# Reading a nanobody interface on ribosomal protein bL21

Our starting design was a nanobody modelled against the strands and loops of large ribosomal subunit protein bL21, which it met with its CDR2 and CDR3 loops and part of its framework.

Target sequence: MFAIIQTGGKQYRVSEGDVIRVESLQGEAGDKVELKALFVGGEQTVFGEDAGKYTVQAEVVEHGRGKKIYIRKYKSGVQYRRRTGHRQNFTAIKILGIQG

Starting nanobody: QVQLVESGGGPVEAGGSLRLSCAASGRNASSYNMAWFRQAPGKEREFLSVLFIGLGLISIADSVKGRFTMSRDPAKITVYLQMNGLKPEDTAVYYCAAFGITGDYGSGSGGLELDWGQGTQVTVSS

Co-folded model of the target and the binder:
């Protein structure tokens, strides 16, 4: 059994036991998170309003940041440090189950 | 915002095959998820299949799995429903639907809204 969720503008196919990195969610490690299913598939097929009866239960594992890309430029004896790098915050969540 | 045109319906004998087409047009049509439904007389609309374009995932309803398949032609922004082994019970109006997902659906601010085509009649004679 799997579900499809959308959070942070991205879709994820999830099953019990998965650990996925999503856009930052609120909560501390150990907190429970419920996400609405768009679709449930595998052993059964459920879409739309019927899939909305299904809840994806998850637990916050950690928050973090992706790798930061630094662009350094220098000209003839002068170093120029650019601080325009962007880190993408993420929340790792563990999928505990899909419940209807 | 998305226009959907179904075609390929009509009469067919039991055991026969039909291929339905749904051409999508409009702003950002290539990014919409697409689905097939049908509605038999006196019954509610029944989900048949879905394409989640961002995941490249196609799934088919259990009731028609093994007989119906869904496919996509990305060059034409067109999805197909191939129907084999047709039975009189498959007689219905077949609808194409498109949906986008606004906001964060799982976090409660987004919504699932379906845009519907006008439908194409499939009539399976015994």
């Amino acid at each position: 059994m799997f579900a499809i969720i959308q959070t942070g503008g991205k879709q994820y196919r999830v099953s019990e036991g998965d650990v996925i990195r999503v856009e930052s969610l609120q909560g501390e490690a150990g907190d429970k998170v419920e996400l609405k299913a768009l679709f449930v598939g595998g052993e059964q097929t459920v879409f739309g309003e019927d899939a909305g009866k299904y809840t994806v239960q998850a637990e916050v594992v950690e928050h973090g940041r992706g790798k930061k890309i630094y662009i350094r430029k220098y000209k003839s004896g002068v170093q120029y440090r650019r601080r325009t790098g962007h880190r993408q915050n993420f929340t790792a969540i563990k999928i505990l189950g899909i419940q209807g | 915002q998305v226009q959907l045109v179904e075609s390929g319906g009509g009469p067919v004998e039991a055991g026969g095959s039909l291929r339905l087409s749904c051409a999508a047009s409009g702003r950002n049509a290539s990014s919409y998820n697409m689905a097939w439904f049908r509605q038999a007389p006196g019954k509610e609309r029944e989900f048949l299949s879905v394409l989640f374009i961002g995941l490249g995932l196609i799934s088919i309803a259990d009731s028609v799995k093994g007989r119906f398949t869904m496919s996509r032609d990305p060059a034409k922004i067109t999805v197909y429903l191939q129907m084999n082994g047709l039975k009189p019970e498959d007689t219905a109006v077949y609808y194409c639907a498109a949906f986008g997902i606004t906001g964060d659906y799982g976090s409660g601010s987004g919504g699932l809204e379906l845009d519907w085509g006008q439908g194409t009649q499939v009539t399976v004679s015994s």

All structures and effects here are a model's predictions, plausible but untested. Numbering is sequential along each chain, not by antibody convention.

Nanobody F37, F47, V50, F52 and F99 gathered around a hydrophobic patch formed by target F39 and F47, while nanobody F52, L55 and L57 covered target I4. CDR3 hydrogen-bonded to target Q6 and G8, and the framework to target T45. This design served as the current lead.

## 1. L55N

We began in CDR2 with L55N, which was predicted to destabilize the complex. Leucine had rested against target I4; with asparagine, the nanobody could not be placed reliably. A polar amide was probably a poor partner for that hydrocarbon side chain.

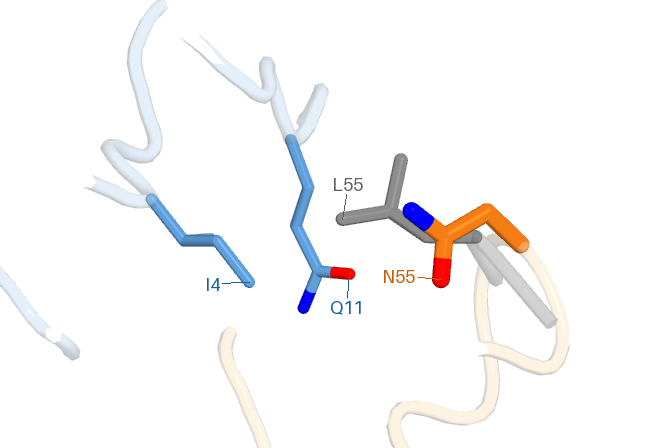
L55N overlaid on the earlier pose, with the old side chain gray, the new one orange, and target I4 and Q11 blue. The close-ups each come from a single predicted structure, whose polar contacts are dashed; some don't hold up in repeat predictions, and the text doesn't count them.

## 2. L55V

At the same position, L55V was predicted to be harmless. Valine met target Q11 and Y12 instead of I4. Nanobody L57 reached target F39, while the backbone of nanobody I60 lost its hydrogen bond to target T45. A smaller aliphatic residue seemed acceptable, but the current lead stayed.

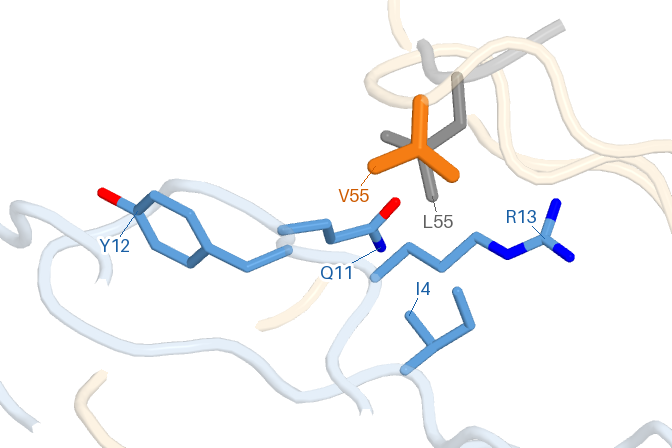
L55V beside target I4, Q11, Y12 and R13.

## 3. G103A

Moving to CDR3, G103A left predicted stability about the same. Glycine's backbone had hydrogen-bonded to target Q6, which alanine only grazed, and the bond from nanobody I60 to target T45 also went. Neither bond appeared essential.

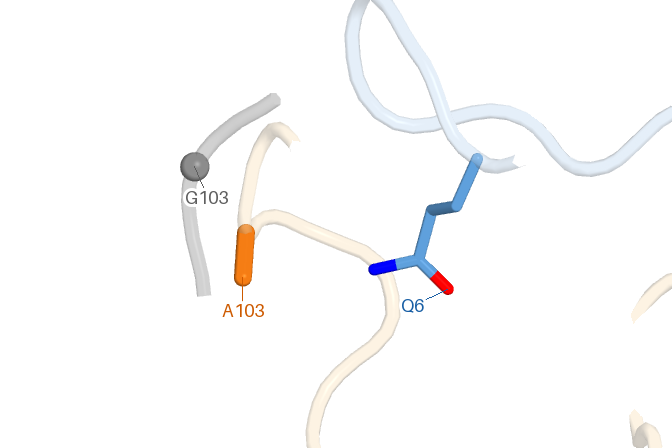
G103A beside target Q6.

## 4. F99Y

The CDR3 mutant F99Y was expected to be a weaker binder. Either ring lay against target F47, which nanobody A35 now touched too. However, nanobody L57 left target F2, and nanobody I60 and D62 lost their hydrogen bonds to target T45. Accommodating a hydroxyl in hydrophobic surroundings may have shifted the wider interface.

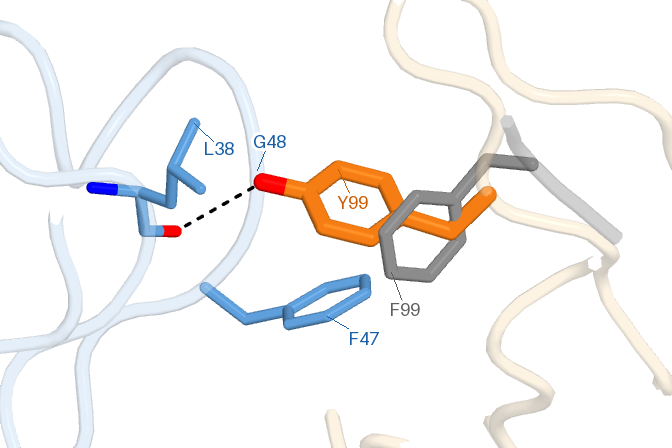
F99Y with target L38, F47 and G48.

## 5. N33K

In CDR1, N33K was predicted to be very harmful. Asparagine had only brushed target Q11, yet the mutant had no dependable binding orientation. So faint a contact explains little, though a long, charged lysine may have been hard to fit here.

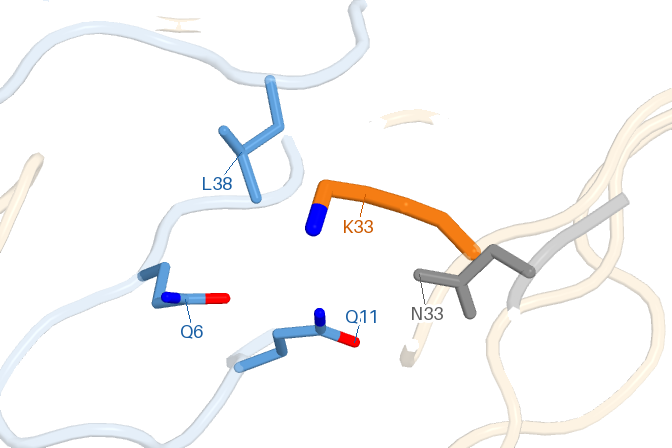
N33K with target Q6, Q11 and L38.

## 6. L55Y

Back in CDR2, the L55Y mutant was predicted to bind more weakly. Where leucine had covered target I4, tyrosine gave no trustworthy arrangement. Taken with asparagine and valine, this suggested a preference for a modestly sized aliphatic side chain.

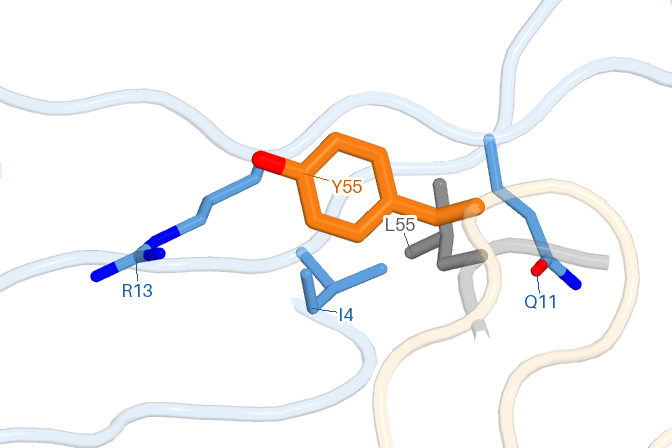
L55Y with target I4, Q11 and R13.

## 7. Y105N

Y105N, in CDR3, was predicted to be neutral. Tyrosine had lain across target K36, A37 and L38, with a main-chain hydrogen bond to Q6. Asparagine kept much of that packing and bonded to the backbones of target Q6 and K36 through both its main chain and its amide. These gains may have offset the loss of the ring and of nanobody D62's bond to target T45. Tyrosine stayed.

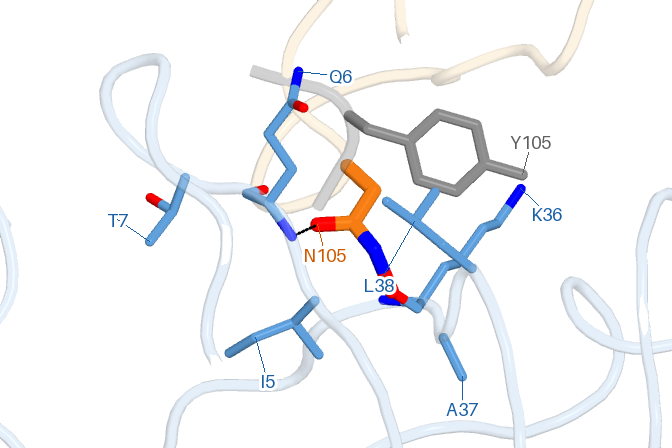
Y105N among target I5, Q6, T7, K36, A37 and L38.

## 8. G106Y

Next door, the G106Y mutant was expected to bind about as well as the current lead. Glycine's main-chain hydrogen bond with target Q6 gave way to tyrosine's contacts with target L25 and L35. Trading backbone pairing for hydrophobic contact apparently came out even, and the substitution was not kept.

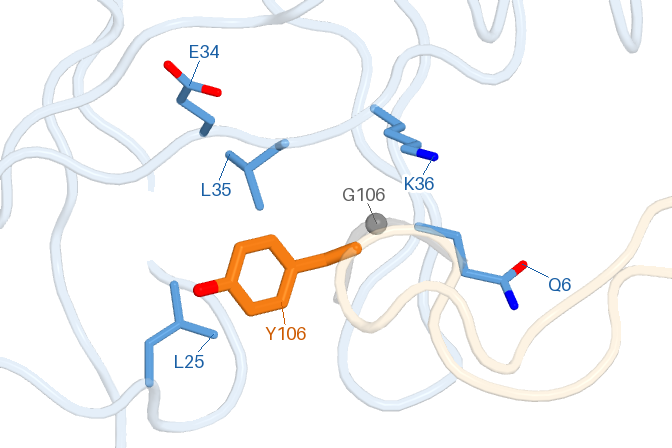
G106Y among target Q6, L25, E34, L35 and K36.

## 9. F52L

The CDR2 substitution F52L was predicted to destabilize the complex severely. Phenylalanine had spanned target I4, Q11, F39 and F47; with leucine, no convincing complex emerged. Hydrophobicity alone seemed insufficient without the ring's reach and flat shape.

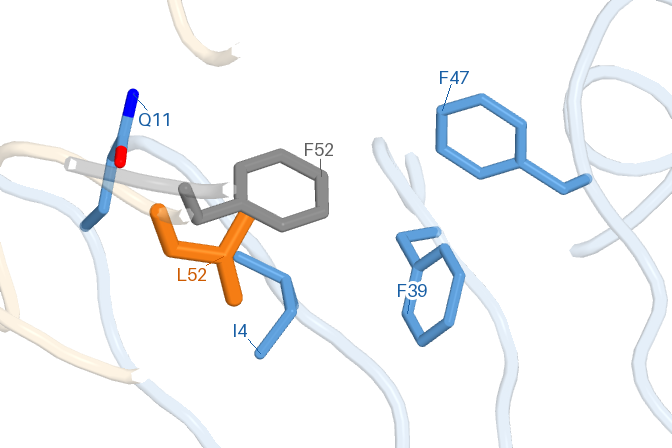
F52L with target I4, Q11, F39 and F47.

## 10. G54L

Nearby, G54L was predicted to be harmless. Neither residue engaged the target consistently, so the added bulk was probably easy to accommodate. Nanobody L114 settled against target F47, but with no net benefit the current lead was unchanged.

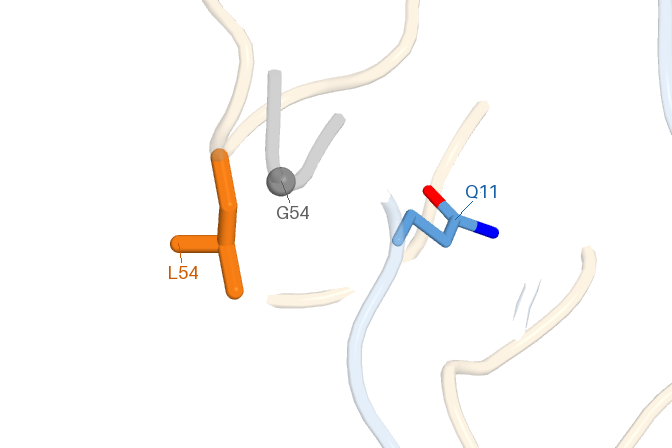
G54L with target Q11.

## 11. G111K

G111K, in CDR3, was predicted to stabilize the complex, and this mutant became the current lead. Neither glycine nor lysine made a lasting target contact, and nanobody Y105 actually lost its main-chain bond with target Q6. The contacts did not explain the gain; altered loop flexibility or charge might have contributed.

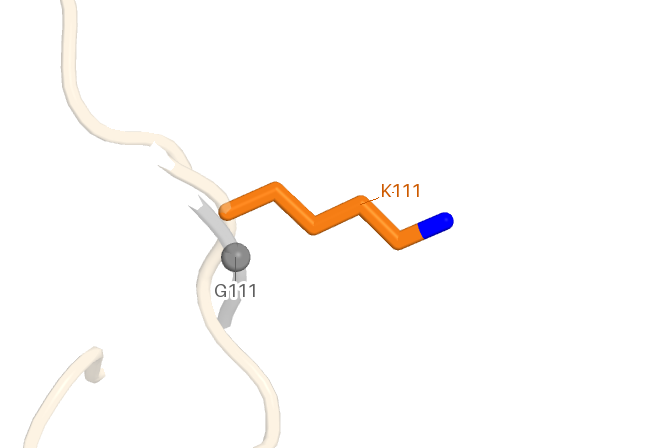
G111K, with no target residue near enough to draw.

## 12. Y105E

With K111 carried forward, Y105E was predicted to be harmful. Tyrosine had covered target K36, A37 and L38, whereas glutamate held no persistent contact. Nanobody G103 and G106 lost their backbone bonds to target Q6, and nanobody F52 left target L38, although nanobody I101 gained target Q11. Since asparagine had been tolerated earlier, the negative charge was a likelier cause than the missing ring.

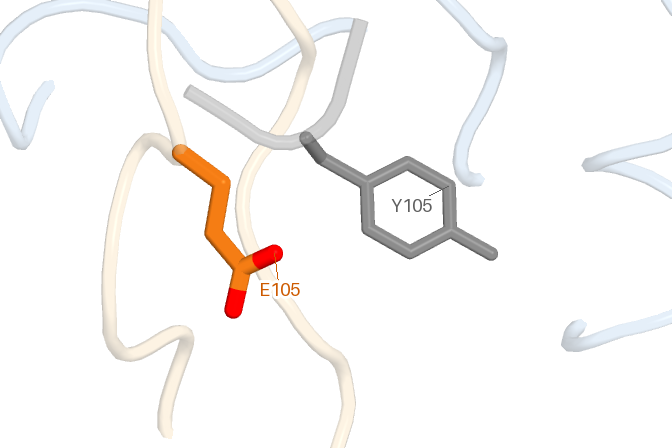
Y105E, with the earlier nanobody overlaid on the new pose and no target residue near enough to draw.

## 13. L114A

Further along CDR3, L114A was expected to give a much weaker binder. Leucine had only skimmed target F47, and alanine made no regular contact. But look at the losses elsewhere: nanobody F52 left target L38, nanobody L57 left target F2, and nanobody D62 lost its bond to the backbone of target T45. Leucine may have been supporting the shape of the binding surface.

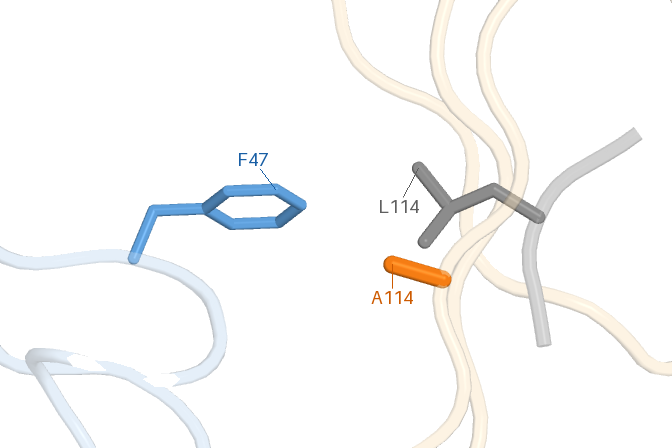
L114A with target F47.

## 14. F52I

The CDR2 mutant F52I was predicted to bind far more weakly. In the current lead, the ring pressed against target I4, Q11, L38 and F39; isoleucine scarcely reached I4, Q11 and L38. Nanobody L57 and D62 again lost their respective holds on target F2 and the T45 backbone. Like leucine, isoleucine apparently could not fill the ring's place.

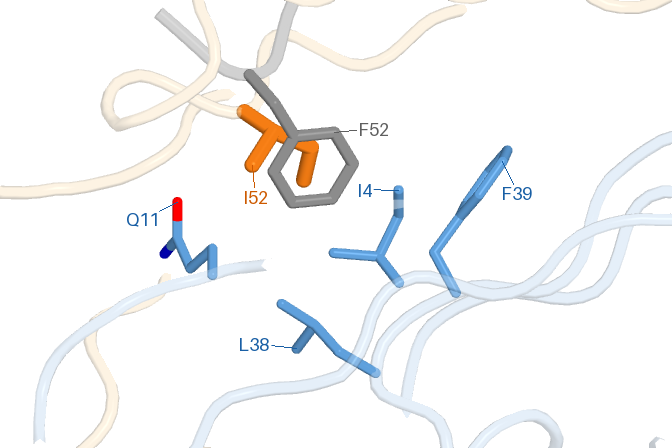
F52I with target I4, Q11, L38 and F39.

## 15. F99H

F99H, in CDR3, was predicted to destabilize the complex. Phenylalanine had contacted target F47, but histidine met target L38. Nanobody A35, F52 and L114 closed on target F47 as nanobody L112 left it, and nanobody D62 stopped hydrogen-bonding to target T45. Together with tyrosine, this suggested that a more polar ring suited this patch poorly.

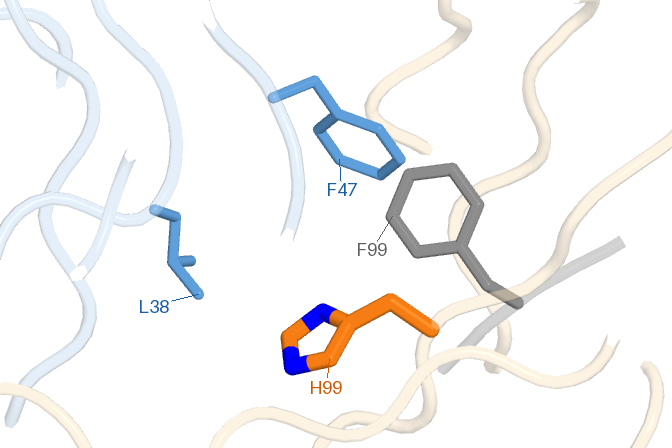
F99H with target L38 and F47.

## 16. G106A

The CDR3 mutant G106A was predicted to bind much more tightly and became the current lead, retaining K111. Alanine preserved the main-chain bonds that glycine by now made with target Q6 and K36, and added contact with target L35. Nanobody Y105 gained backbone bonding and packing with target Q6, while nanobody I101 lost its backbone bond there.

Recall that tyrosine, in the starting design, also reached target L35 but gave up the backbone pairing. A methyl group was probably small enough to allow both, and may have steadied the loop.

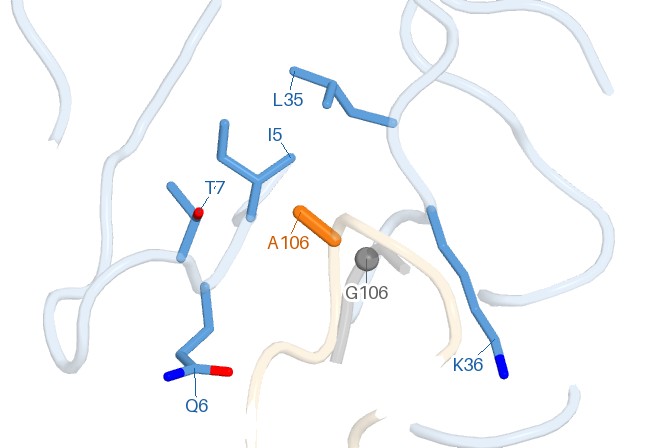
G106A among target I5, Q6, T7, L35 and K36.

## 17. G103K

In the same loop, G103K was predicted to be harmful. Glycine's backbone had bonded to target Q6; lysine instead lay against target G8 and G9 and paired with their backbones. Nanobody T102 gained a bond to target Q6, and nanobody F52 reached target F47. However, nanobody D104 lost its bond to target T7, and nanobody Y105 lost part of its hold on target Q6. Alanine had been tolerated, so lysine's length or charge may have pulled the loop out of register.

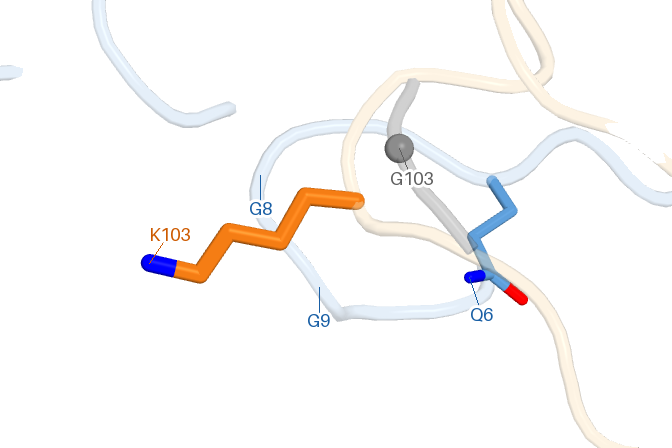
G103K with target Q6, G8 and G9.

## 18. F52S

Returning to CDR2, F52S was predicted to destabilize the complex greatly. The ring had bridged target I4, L38 and F39, and the serine mutant could not be positioned with any certainty. As with leucine and isoleucine, losing the broad aromatic surface was the likely cause.

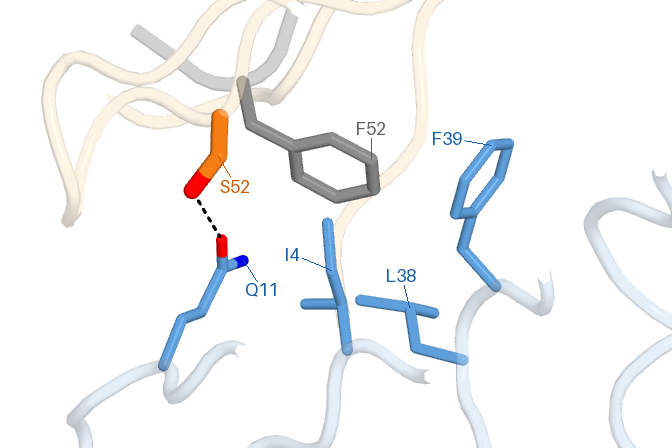
F52S with target I4, Q11, L38 and F39.

## 19. L114P

The CDR3 mutant L114P was expected to be a far weaker binder. Leucine's contact with target F47 had been marginal, yet proline left no reliable binding mode. As with alanine, this pointed to a structural role for leucine, and proline may also have distorted the backbone.

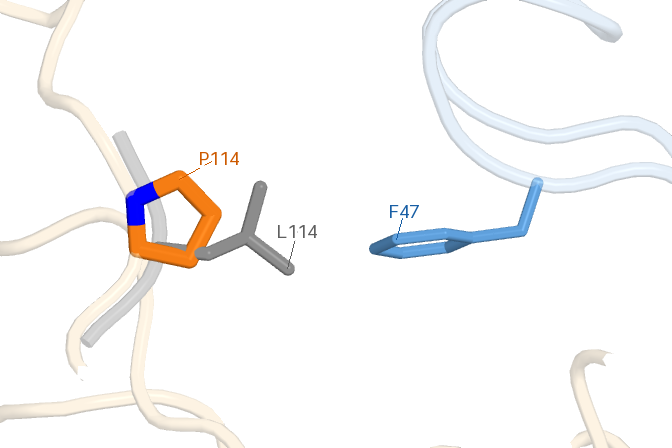
L114P overlaid on the earlier pose, with target F47.

## What this target wants from a binder

The best design overall carried G111K and G106A. It was predicted to bind much more tightly than the starting nanobody, with a confidently modelled interface.

Final nanobody: QVQLVESGGGPVEAGGSLRLSCAASGRNASSYNMAWFRQAPGKEREFLSVLFIGLGLISIADSVKGRFTMSRDPAKITVYLQMNGLKPEDTAVYYCAAFGITGDYASGSGKLELDWGQGTQVTVSS

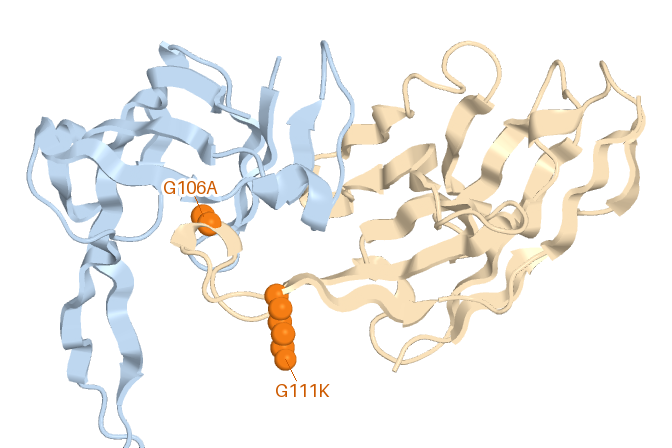
The final complex, with the target pale blue, the nanobody pale orange, and its substituted K111 and A106 side chains as orange spheres.

First, the predictions favored hydrophobic cover over target I4, L38, F39 and F47. On the nanobody, that meant phenylalanine at 52 and 99 and leucine or valine at 55. Nanobody F37, F47, V50, L57 and L112 completed this surface, though they were never varied.

Second, they favored pairing the CDR3 backbone with target Q6 and K36, with a small alanine at nanobody position 106 reaching target L35. Elsewhere in that loop, they preferred an uncharged tyrosine or asparagine at 105, a small residue at 103 and, for unclear reasons, lysine at 111.

Finally, they argued against removing the nanobody's ring at 52, adding polarity at 55 or 99, and placing lysine at 33 or 103 or glutamate at 105. They also favored keeping nanobody L114: a residue that hardly meets the target can still matter greatly.